# Recognition of an ACT Domain Surface by a Nanobody

The target is an ACT domain-containing protein from Paenibacillus.

Target sequence: MRTHVLSILLERRPQALQRVTGLLSRGNVDVERWVLGMGDEKDEWQVVLAIRADNTGLNWLIQRLDRQLEVTTVTCCDWKDPEIREWVSRVTGLPCERED

Starting nanobody (VHH), the first parent sequence, numbered sequentially along the chain: QVKLEESGGGLVQAGGSLRLSCAASGRTFRGLDMGWFRQTPGKERELVAAIISLTGGTHYADSVKGRFTISRDNAKSTVYLQMNSLKPEDTAVYYCAALDLRNFKTYWGPGTQVTVSS

Here is the predicted structure of the unmutated complex.
């Protein structure tokens, strides 16, 4: 079980959010933080998720998200990069220093 | 890719003010978290201020709260740092920095020197 931070870009439609949350409820992942906002384009939402999962749970979730028509992009953060941790901490509200 | 270019640095007396600008070119500016870091020789750089695209929130280091203000102008693809009540301790190279939350890539400007004399 490790902390993973994902960025999910999706179409700005409620059905897209329902698909994402449905996958989270089916997966063996523990969602610690959920931040939703407007993406780069007006018709796009962005979700930043902080989750705890093992590699199997993470891989399953990513594969399923990538299959959704409404999901444009799924990217996982390298939490060990010090510069990334500074920014990700400010986005998620999680402390910079975390034990995996 | 994103290119960042700082301006507005220089020499100022303690108690004075400076306004730093950082122009961004390339990728769409709205999707970037933007911020300012500073570094003195022999020390690690520190985050001074950030503006978070996703939430609209701002963050300041304790040492600059109440004195510095970060802002952005999306039409000009520019982020600003208004620095008031400057102290000699604020002397450093100031770097504009950005994070693209879509791919978690970071970008840095070349830096601009701020020198605060007593």
């Amino acid at each position: 079980m490790r902390t993973h931070v994902l960025s999910i870009l999706l179409e700005r439609r409620p059905q897209a959010l329902q698909r994402v949350t449905g996958l989270l409820s089916r997966g063996n992942v523990d969602v610690e933080r959920w931040v939703l906002g407007m993406g780069d384009e007006k018709d796009e939402w962005q979700v930043v998720l902080a989750i705890r999962a093992d590699n199997t749970g993470l891989n399953w979730l990513i594969q399923r998200l990538d299959r959704q028509l409404e999901v444009t992009t799924v990217t996982c953060c390298d939490w060990k990069d010090p510069e990334i941790r500074e920014w990700v901490s400010r986005v998620t509200g999680l402390p910079c220093e975390r034990e995996d | 890719q994103v290119k960042l270019e700082e301006s507005g640095g220089g020499l100022v007396q303690a108690g004075g003010s400076l306004r730093l600008s950082c122009a961004a070119s390339g990728r769409t500016f709205r999707g970037l978290d933007m911020g300012w870091f500073r570094q003195t020789p022999g020390k690690e750089r520190e985050l001074v201020a950030a503006i978070i695209s996703l939430t609209g929130g701002t963050h300041y280091a304790d040492s600059v709260k109440g004195r510095f203000t970060i802002s952005r102008d999306n039409a000009k693809s520019t982020v600003y740092l208004q620095m008031n009540s400057l102290k000699p301790e604020d002397t450093a190279v100031y770097y504009c920095a950005a994070l693209d939350l879509r791919n978690f890539k970071t970008y840095w400007g070349p830096g601009t020197q701020v020198t605060v004399s007593s």

Structures and outcomes alike are computed: each effect described here is a model's estimate of the interface, and none has been confirmed by experiment.

## CDR1 beside the target's Asp40

The first design carried the swap Thr28 to His, in CDR1. It ranked worse than the parent sequence, which therefore stayed as it was. Thr28 had made only marginal contact with the target's Asp40. His28 is larger and carries an aromatic ring, but the model did not settle on a dependable position for it. With so little contact before and no reliable picture after, the contacts do not explain the drop. The bulkier ring may simply fit less well at this edge.

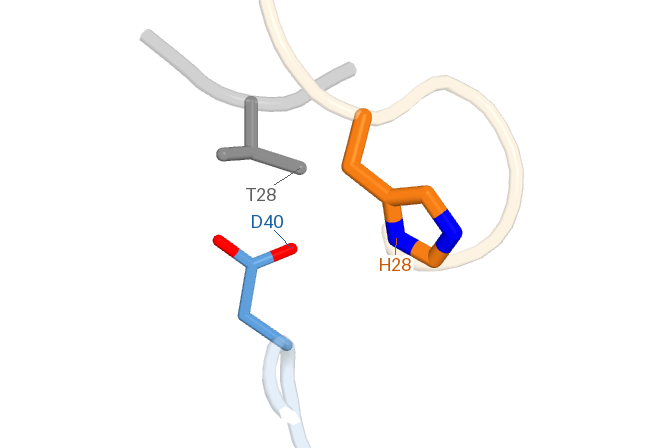
Thr28 to His, with the old side chain in gray, the new one in orange and the target's Asp40 in blue. These views use one predicted model apiece and draw its polar contacts as dashes; the text follows the consensus of the predictions, so the two can differ.

## CDR3 against the strand and helix surface

The next design changed Leu101 to Val, in CDR3. The predicted effect was strongly negative, and Leu101 was kept. In the parent sequence, the backbone of Leu101 hydrogen-bonded to the target's Ser7 and Gln46, while its side chain packed against the target's Val91. Val is also nonpolar, but smaller. A likely reason for the loss is that the shorter side chain fills less of the space near Val91, although the model gave no trustworthy placement for Val101 that would show this directly.

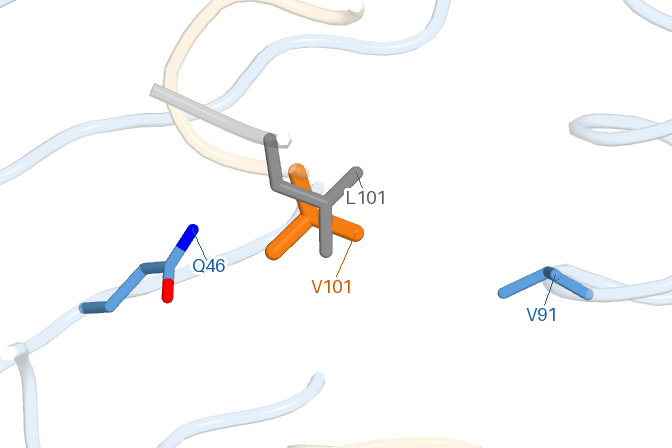
Leu101 to Val, with the target's Gln46 and Val91.

Another design swapped Leu99 to Arg, also in CDR3. It was expected to be a much weaker binder, so the parent sequence was again retained. Leu99 had rested against the target's Trp87, a nonpolar side chain against a large aromatic one. Arg is longer and positively charged, and its predicted position was too uncertain to interpret. The probable difficulty is that a charge replaced a greasy side chain where the neighboring surface is largely nonpolar.

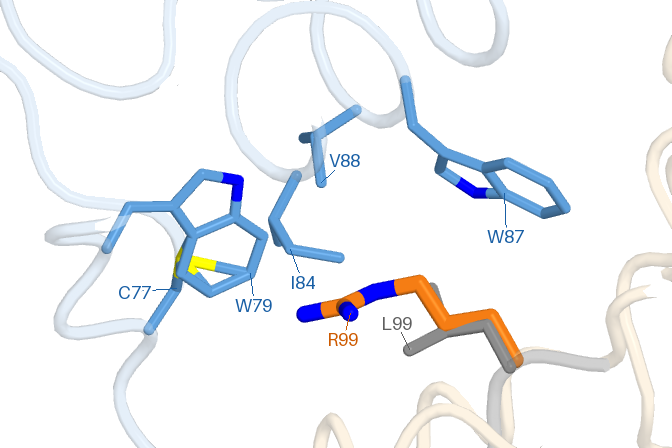
Leu99 to Arg, with the target's Cys77, Trp79, Ile84, Trp87 and Val88.

Near the end of CDR3, Thr106 was then changed to Ile. Predicted affinity increased by a large margin, and this design became the new parent sequence. Thr106 had formed a hydrogen bond to the target's Glu83. Ile106 gave that up and instead packed against the target's Glu83, Ile84 and Trp87. Nearby, the binder's Phe37 gained contact with Glu83, while the binder's Arg102 lost a salt bridge with the target's Glu44. The gain suggests that a nonpolar side chain suits this spot beside Ile84 and Trp87 better than a small polar one, even at the cost of a hydrogen bond.

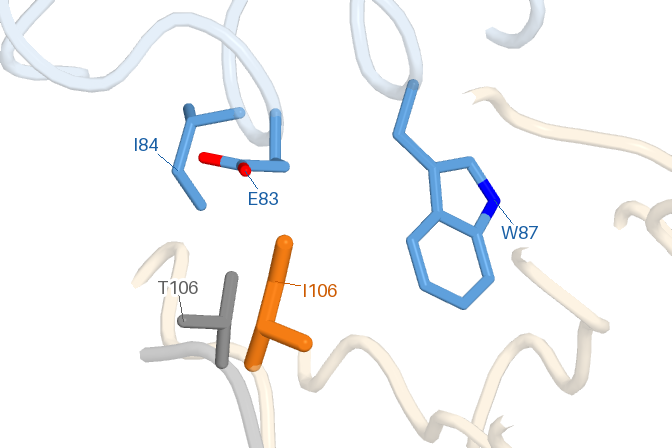
Thr106 to Ile, with the target's Glu83, Ile84 and Trp87.

The same position was changed again, this time from Ile106 to Ala. The design ranked far lower than its parent sequence, and Ile106 was carried forward. Ile106 had been packing against the target's Glu83, Ile84 and Trp87. Ala is nonpolar too, but it has a much smaller side chain, and no reliable placement emerged for it. The inference is that nonpolar character alone is not enough here: the side chain also needs the bulk to cover its neighbors.

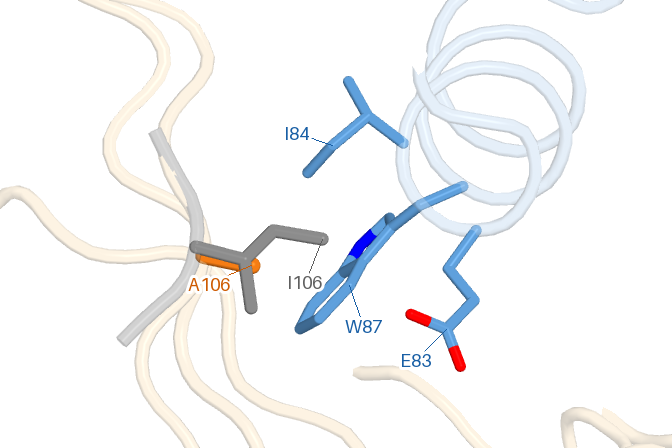
Ile106 to Ala, with the target's Glu83, Ile84 and Trp87.

Attention returned to Leu101, now changed to Gln. This design was predicted to bind much more weakly, and Leu101 remained. The backbone hydrogen bond to the target's Ser7 survived, but the one to Gln46 did not, and the side chain packed on the target's Val48 rather than Val91. Changes spread further. The binder's Leu47 and His59 gained contacts with the target's Arg90, while Phe37 lost Glu83, Ala50 lost Trp87 and Ile52 lost Arg90. Gln is close to Leu in size but polar, so its poor match to the nearby valines probably contributed.

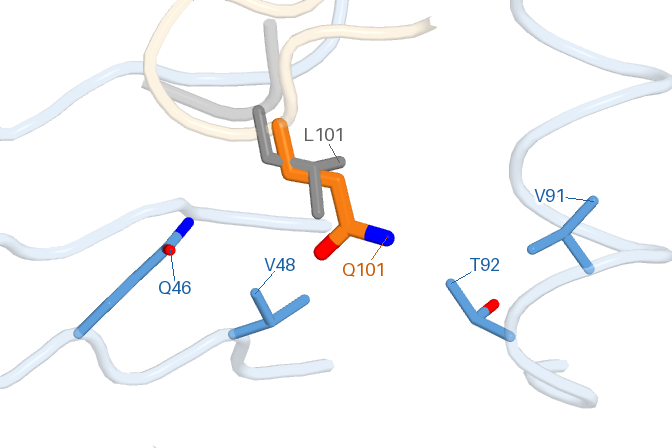
Leu101 to Gln, with the target's Gln46, Val48, Val91 and Thr92.

## Arg27, at the margin of CDR1

In CDR1, Arg27 was swapped to Leu. The design ranked about level with the parent sequence, which was left unchanged. Neither Arg27 nor Leu27 held a steady contact with the target. The backbone hydrogen bond from the binder's Leu101 to the target's Gln46 disappeared from the model, yet the overall prediction hardly moved. Replacing a positive charge with a nonpolar side chain seems to matter little here, probably because position 27 was contributing little in this parent sequence.

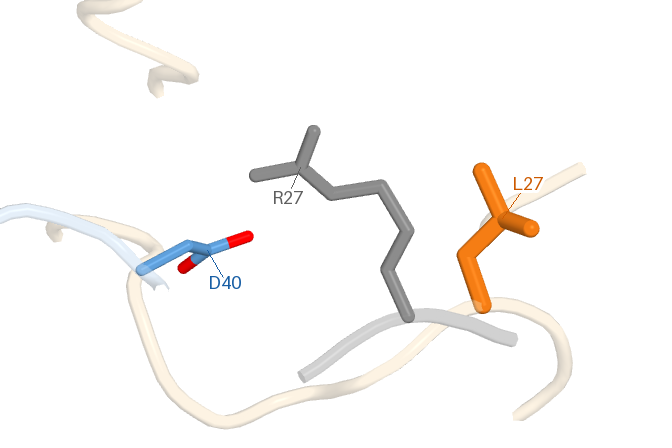
Arg27 to Leu, with the target's Asp40.

## Ile52 in CDR2, near the target's Arg90

The following design changed Ile52 to Leu, in CDR2. It ranked worse, and Ile52 was retained. In the parent sequence, Ile52 packed against the target's Arg90 and Val91; Leu52 kept Val91 but lost Arg90. Two other binder contacts also went missing, Leu54 with the target's Gln46 and Leu101 with Val91. Ile and Leu match in size and polarity and differ only in where the side chain branches, so the position appears sensitive to shape.

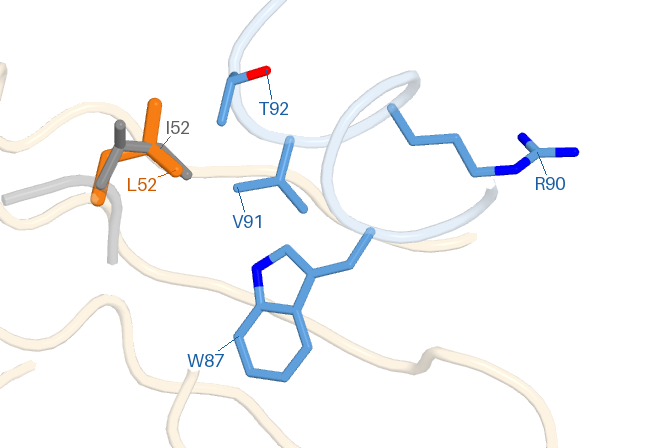
Ile52 to Leu, with the target's Trp87, Arg90, Val91 and Thr92.

## Arg27 and Asp33 in CDR1

Arg27 was changed once more, now to Lys. There was no meaningful predicted change, and Arg27 stayed. This swap preserved the positive charge, whereas the earlier Leu had removed it, but Lys27, like Arg27, made no steady contact with the target. Together, the two results suggest that this position tolerates different side chains, at least in this parent sequence.

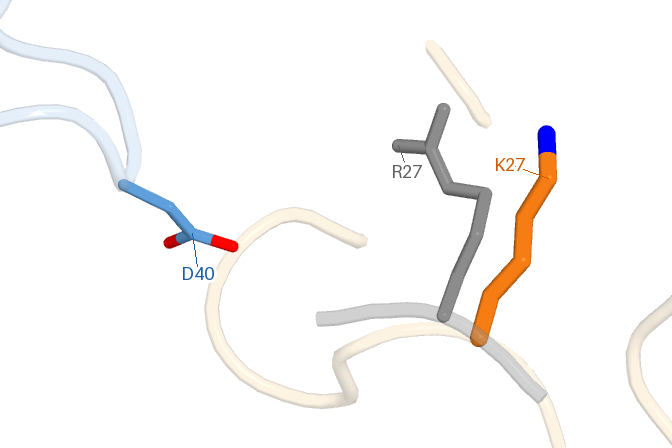
Arg27 to Lys, with the target's Asp40.

Also in CDR1, Asp33 was swapped to Phe. The predicted effect was strongly negative, and the parent sequence was kept. Asp33 had packed on the target's Trp87. Phe33 kept that contact and added one with the target's Val91, so its own contacts looked richer. Meanwhile, the binder's Leu54 lost its packing on the target's Gln46 and Val48. The swap replaced a small, negatively charged side chain with a large aromatic one, and the extra bulk may have disturbed the neighboring fit. Loss of the charge may also matter; this single swap cannot separate the two.

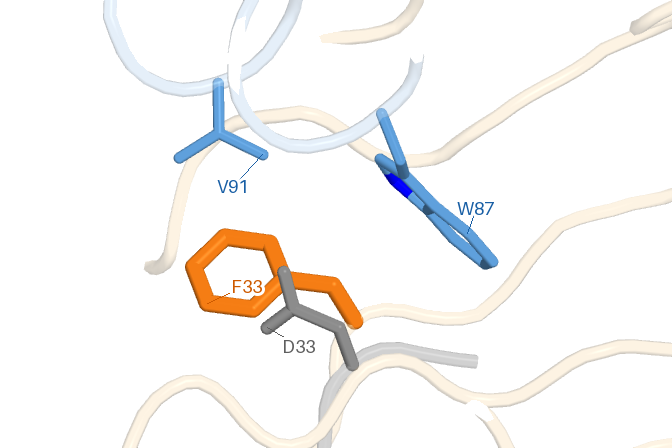
Asp33 to Phe, with the target's Trp87 and Val91.

## The aromatic side chain at position 104

In CDR3, Phe104 was changed to Leu. This design was expected to be a far weaker binder, so Phe104 was kept. Phe104 reached an extensive patch of the target, packing against Val5, Leu6, Ser7, Thr75, Cys76, Cys77 and Val88. Leu is nonpolar as well, but smaller and not aromatic, and the model offered no firm position for it. A plausible reading is that Leu cannot fill the space occupied by the ring.

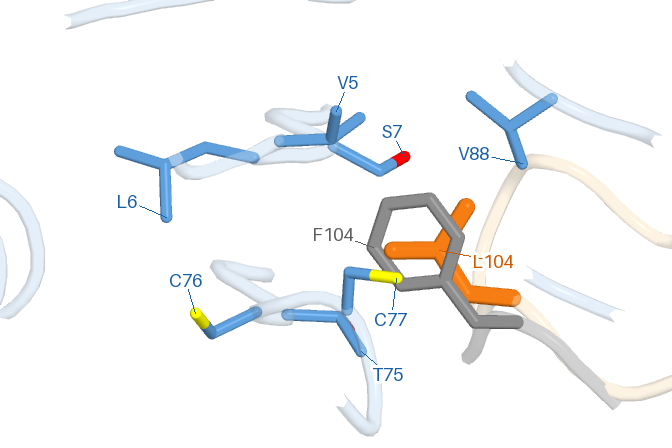
Phe104 to Leu, with the target's Val5, Leu6, Ser7, Thr75, Cys76, Cys77 and Val88.

The next swap at this position was Phe104 to Gln. Predicted affinity again decreased greatly, and the parent sequence was unchanged. The contacts at stake were the same broad set around the target's Val5, Leu6 and Val88. Gln lacks the aromatic ring and brings a polar end to a mainly nonpolar patch, which probably makes it a poor substitute. Its placement, too, was unresolved, so no replacement contacts can be described.

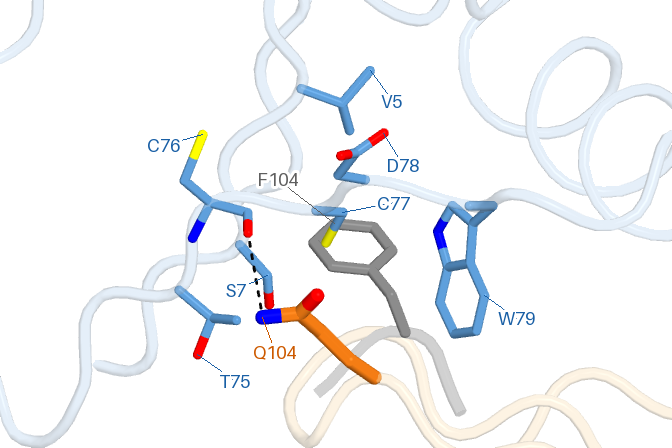
Phe104 to Gln, with the target's Val5, Ser7, Thr75, Cys76, Cys77, Asp78 and Trp79.

## Leu101 and Ile106 in CDR3

Leu101 was next changed to Tyr. The design ranked worse than the parent sequence, though not by the large margins seen with Val and Gln, and Leu101 was retained. Tyr101 kept the backbone hydrogen bond to the target's Ser7 but lost the one to Gln46, and its side chain packed on Val48 instead of Val91. The binder's Ile52 also lost contact with the target's Arg90. Tyr is larger than Leu and has a polar hydroxyl group, either of which could upset a close nonpolar fit.

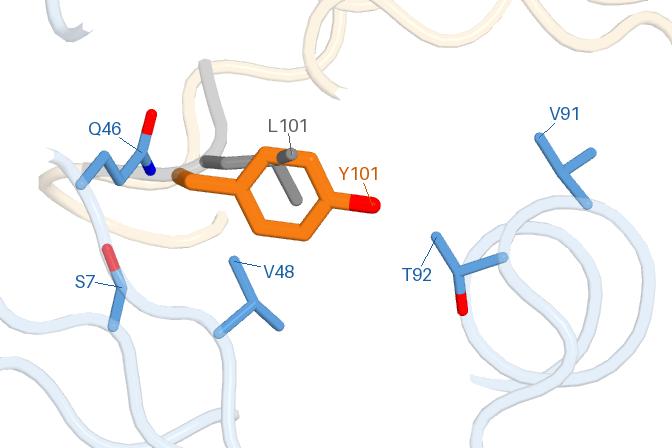
Leu101 to Tyr, with the target's Ser7, Gln46, Val48, Val91 and Thr92.

At position 106, Ile was replaced by Phe. The result was a much lower predicted rank, and Ile106 was carried forward. Ile106 packed on the target's Glu83, Ile84 and Trp87; no dependable arrangement was found for Phe106. Phe is nonpolar but considerably larger. Since the smaller Ala also did badly, the space here seems to favor a side chain of intermediate size.

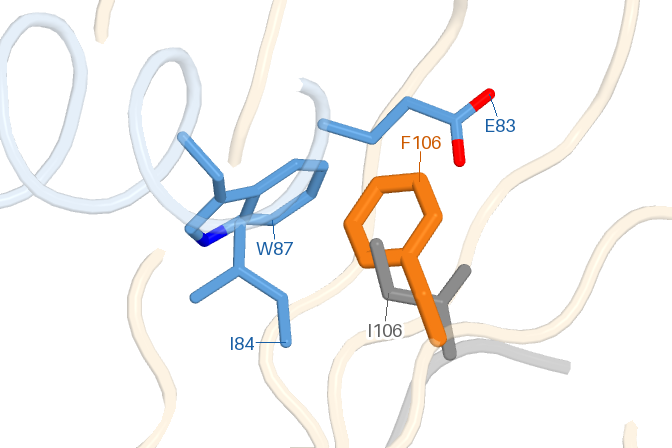
Ile106 to Phe, with the target's Glu83, Ile84 and Trp87.

## The CDR2 contact with Arg90 and Val91

Ile52, in CDR2, was then swapped to Phe. This design ranked better, and it became the new parent sequence. Phe52 packed on the target's Arg90 and Val91, just as Ile52 had, so the list of contacts does not itself account for the gain. One possibility is that the larger aromatic side chain covers these same neighbors more fully.

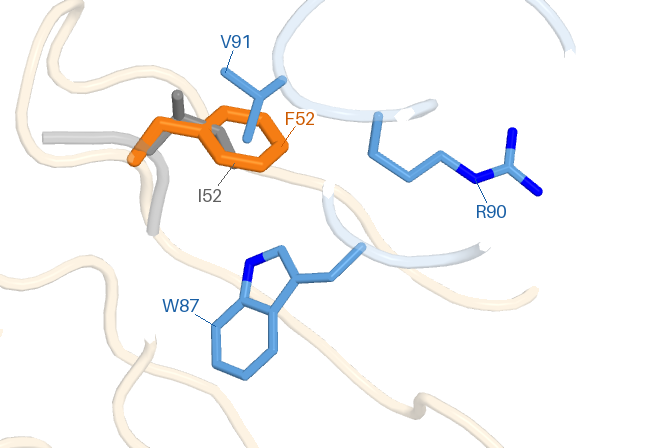
Ile52 to Phe, with the target's Trp87, Arg90 and Val91.

Phe52 was in turn changed to Tyr. The predicted effect was strongly negative, and Phe52 was kept. Tyr52 still packed on the target's Arg90 and Val91, while the binder's Leu54 lost its contact with Gln46. That one loss hardly explains so large a drop. Tyr differs from Phe only by a hydroxyl group, so the added polarity or slight extra size may be poorly tolerated.

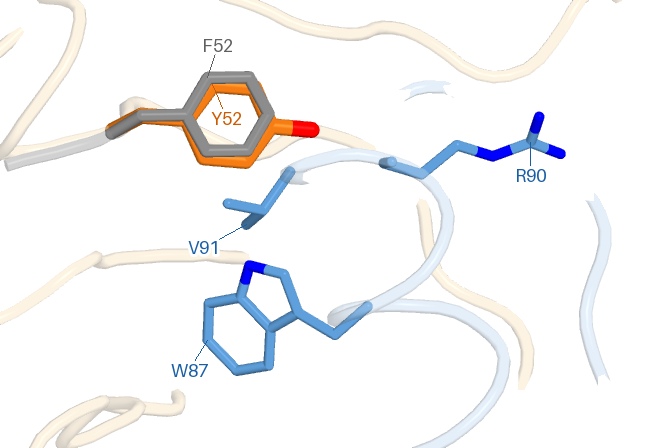
Phe52 to Tyr, with the target's Trp87, Arg90 and Val91.

## The assembled interface

The best design overall combined Thr106 to Ile with Ile52 to Phe, and it ranked far better than the starting nanobody. Its modelled interface is only moderately confident.

Final sequence: QVKLEESGGGLVQAGGSLRLSCAASGRTFRGLDMGWFRQTPGKERELVAAIFSLTGGTHYADSVKGRFTISRDNAKSTVYLQMNSLKPEDTAVYYCAALDLRNFKIYWGPGTQVTVSS

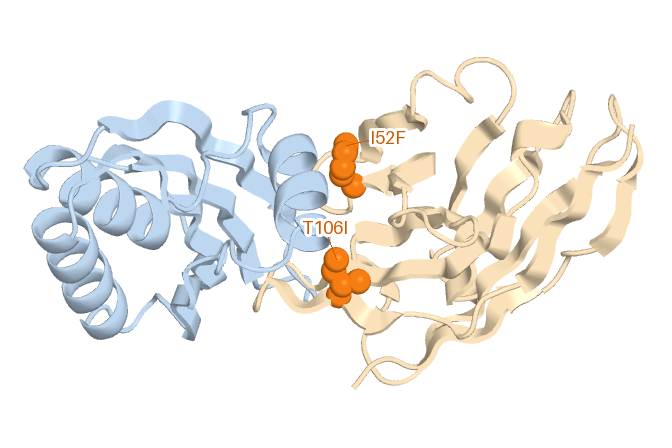
The whole final complex, with the target in pale blue, the binder in pale orange and the side chains that differ from the start shown as orange spheres.

## What this target wants from a binder

The predictions favor a mainly nonpolar binding surface centered on CDR3, with support from CDR2. Position 104 calls for Phe, set among the target's Val5, Leu6 and Val88; both a smaller nonpolar side chain and a polar one fared far worse. Position 101 favors Leu, since Val, Gln and Tyr all ranked lower. Position 106, beside the target's Ile84 and Trp87, favors Ile: Thr, Ala and Phe were each much less favorable.

At position 52, near the target's Arg90 and Val91, Phe was preferred over Ile, and Ile over Leu. Tyr should be avoided there, even though it kept the same direct contacts. Leu99 suits the target's Trp87 better than Arg does, and Asp33 is better left in place than exchanged for Phe, but each of these rests on a single swap.

The CDR1 edge is less clear. Arg27 tolerated both Leu and Lys before Phe52 was introduced, although the final model shows it in a salt bridge with the target's Asp40. Thr28 is preferred over His, for reasons the contacts leave open. Arg102, which forms a salt bridge with Asp40 in the final model, and Leu54, which packs near the target's Val35 and Val48, look useful but were never varied.

Overall, the predictions favor matching size as well as polarity: gaining a contact did not guarantee a better rank, and keeping one did not prevent a worse one.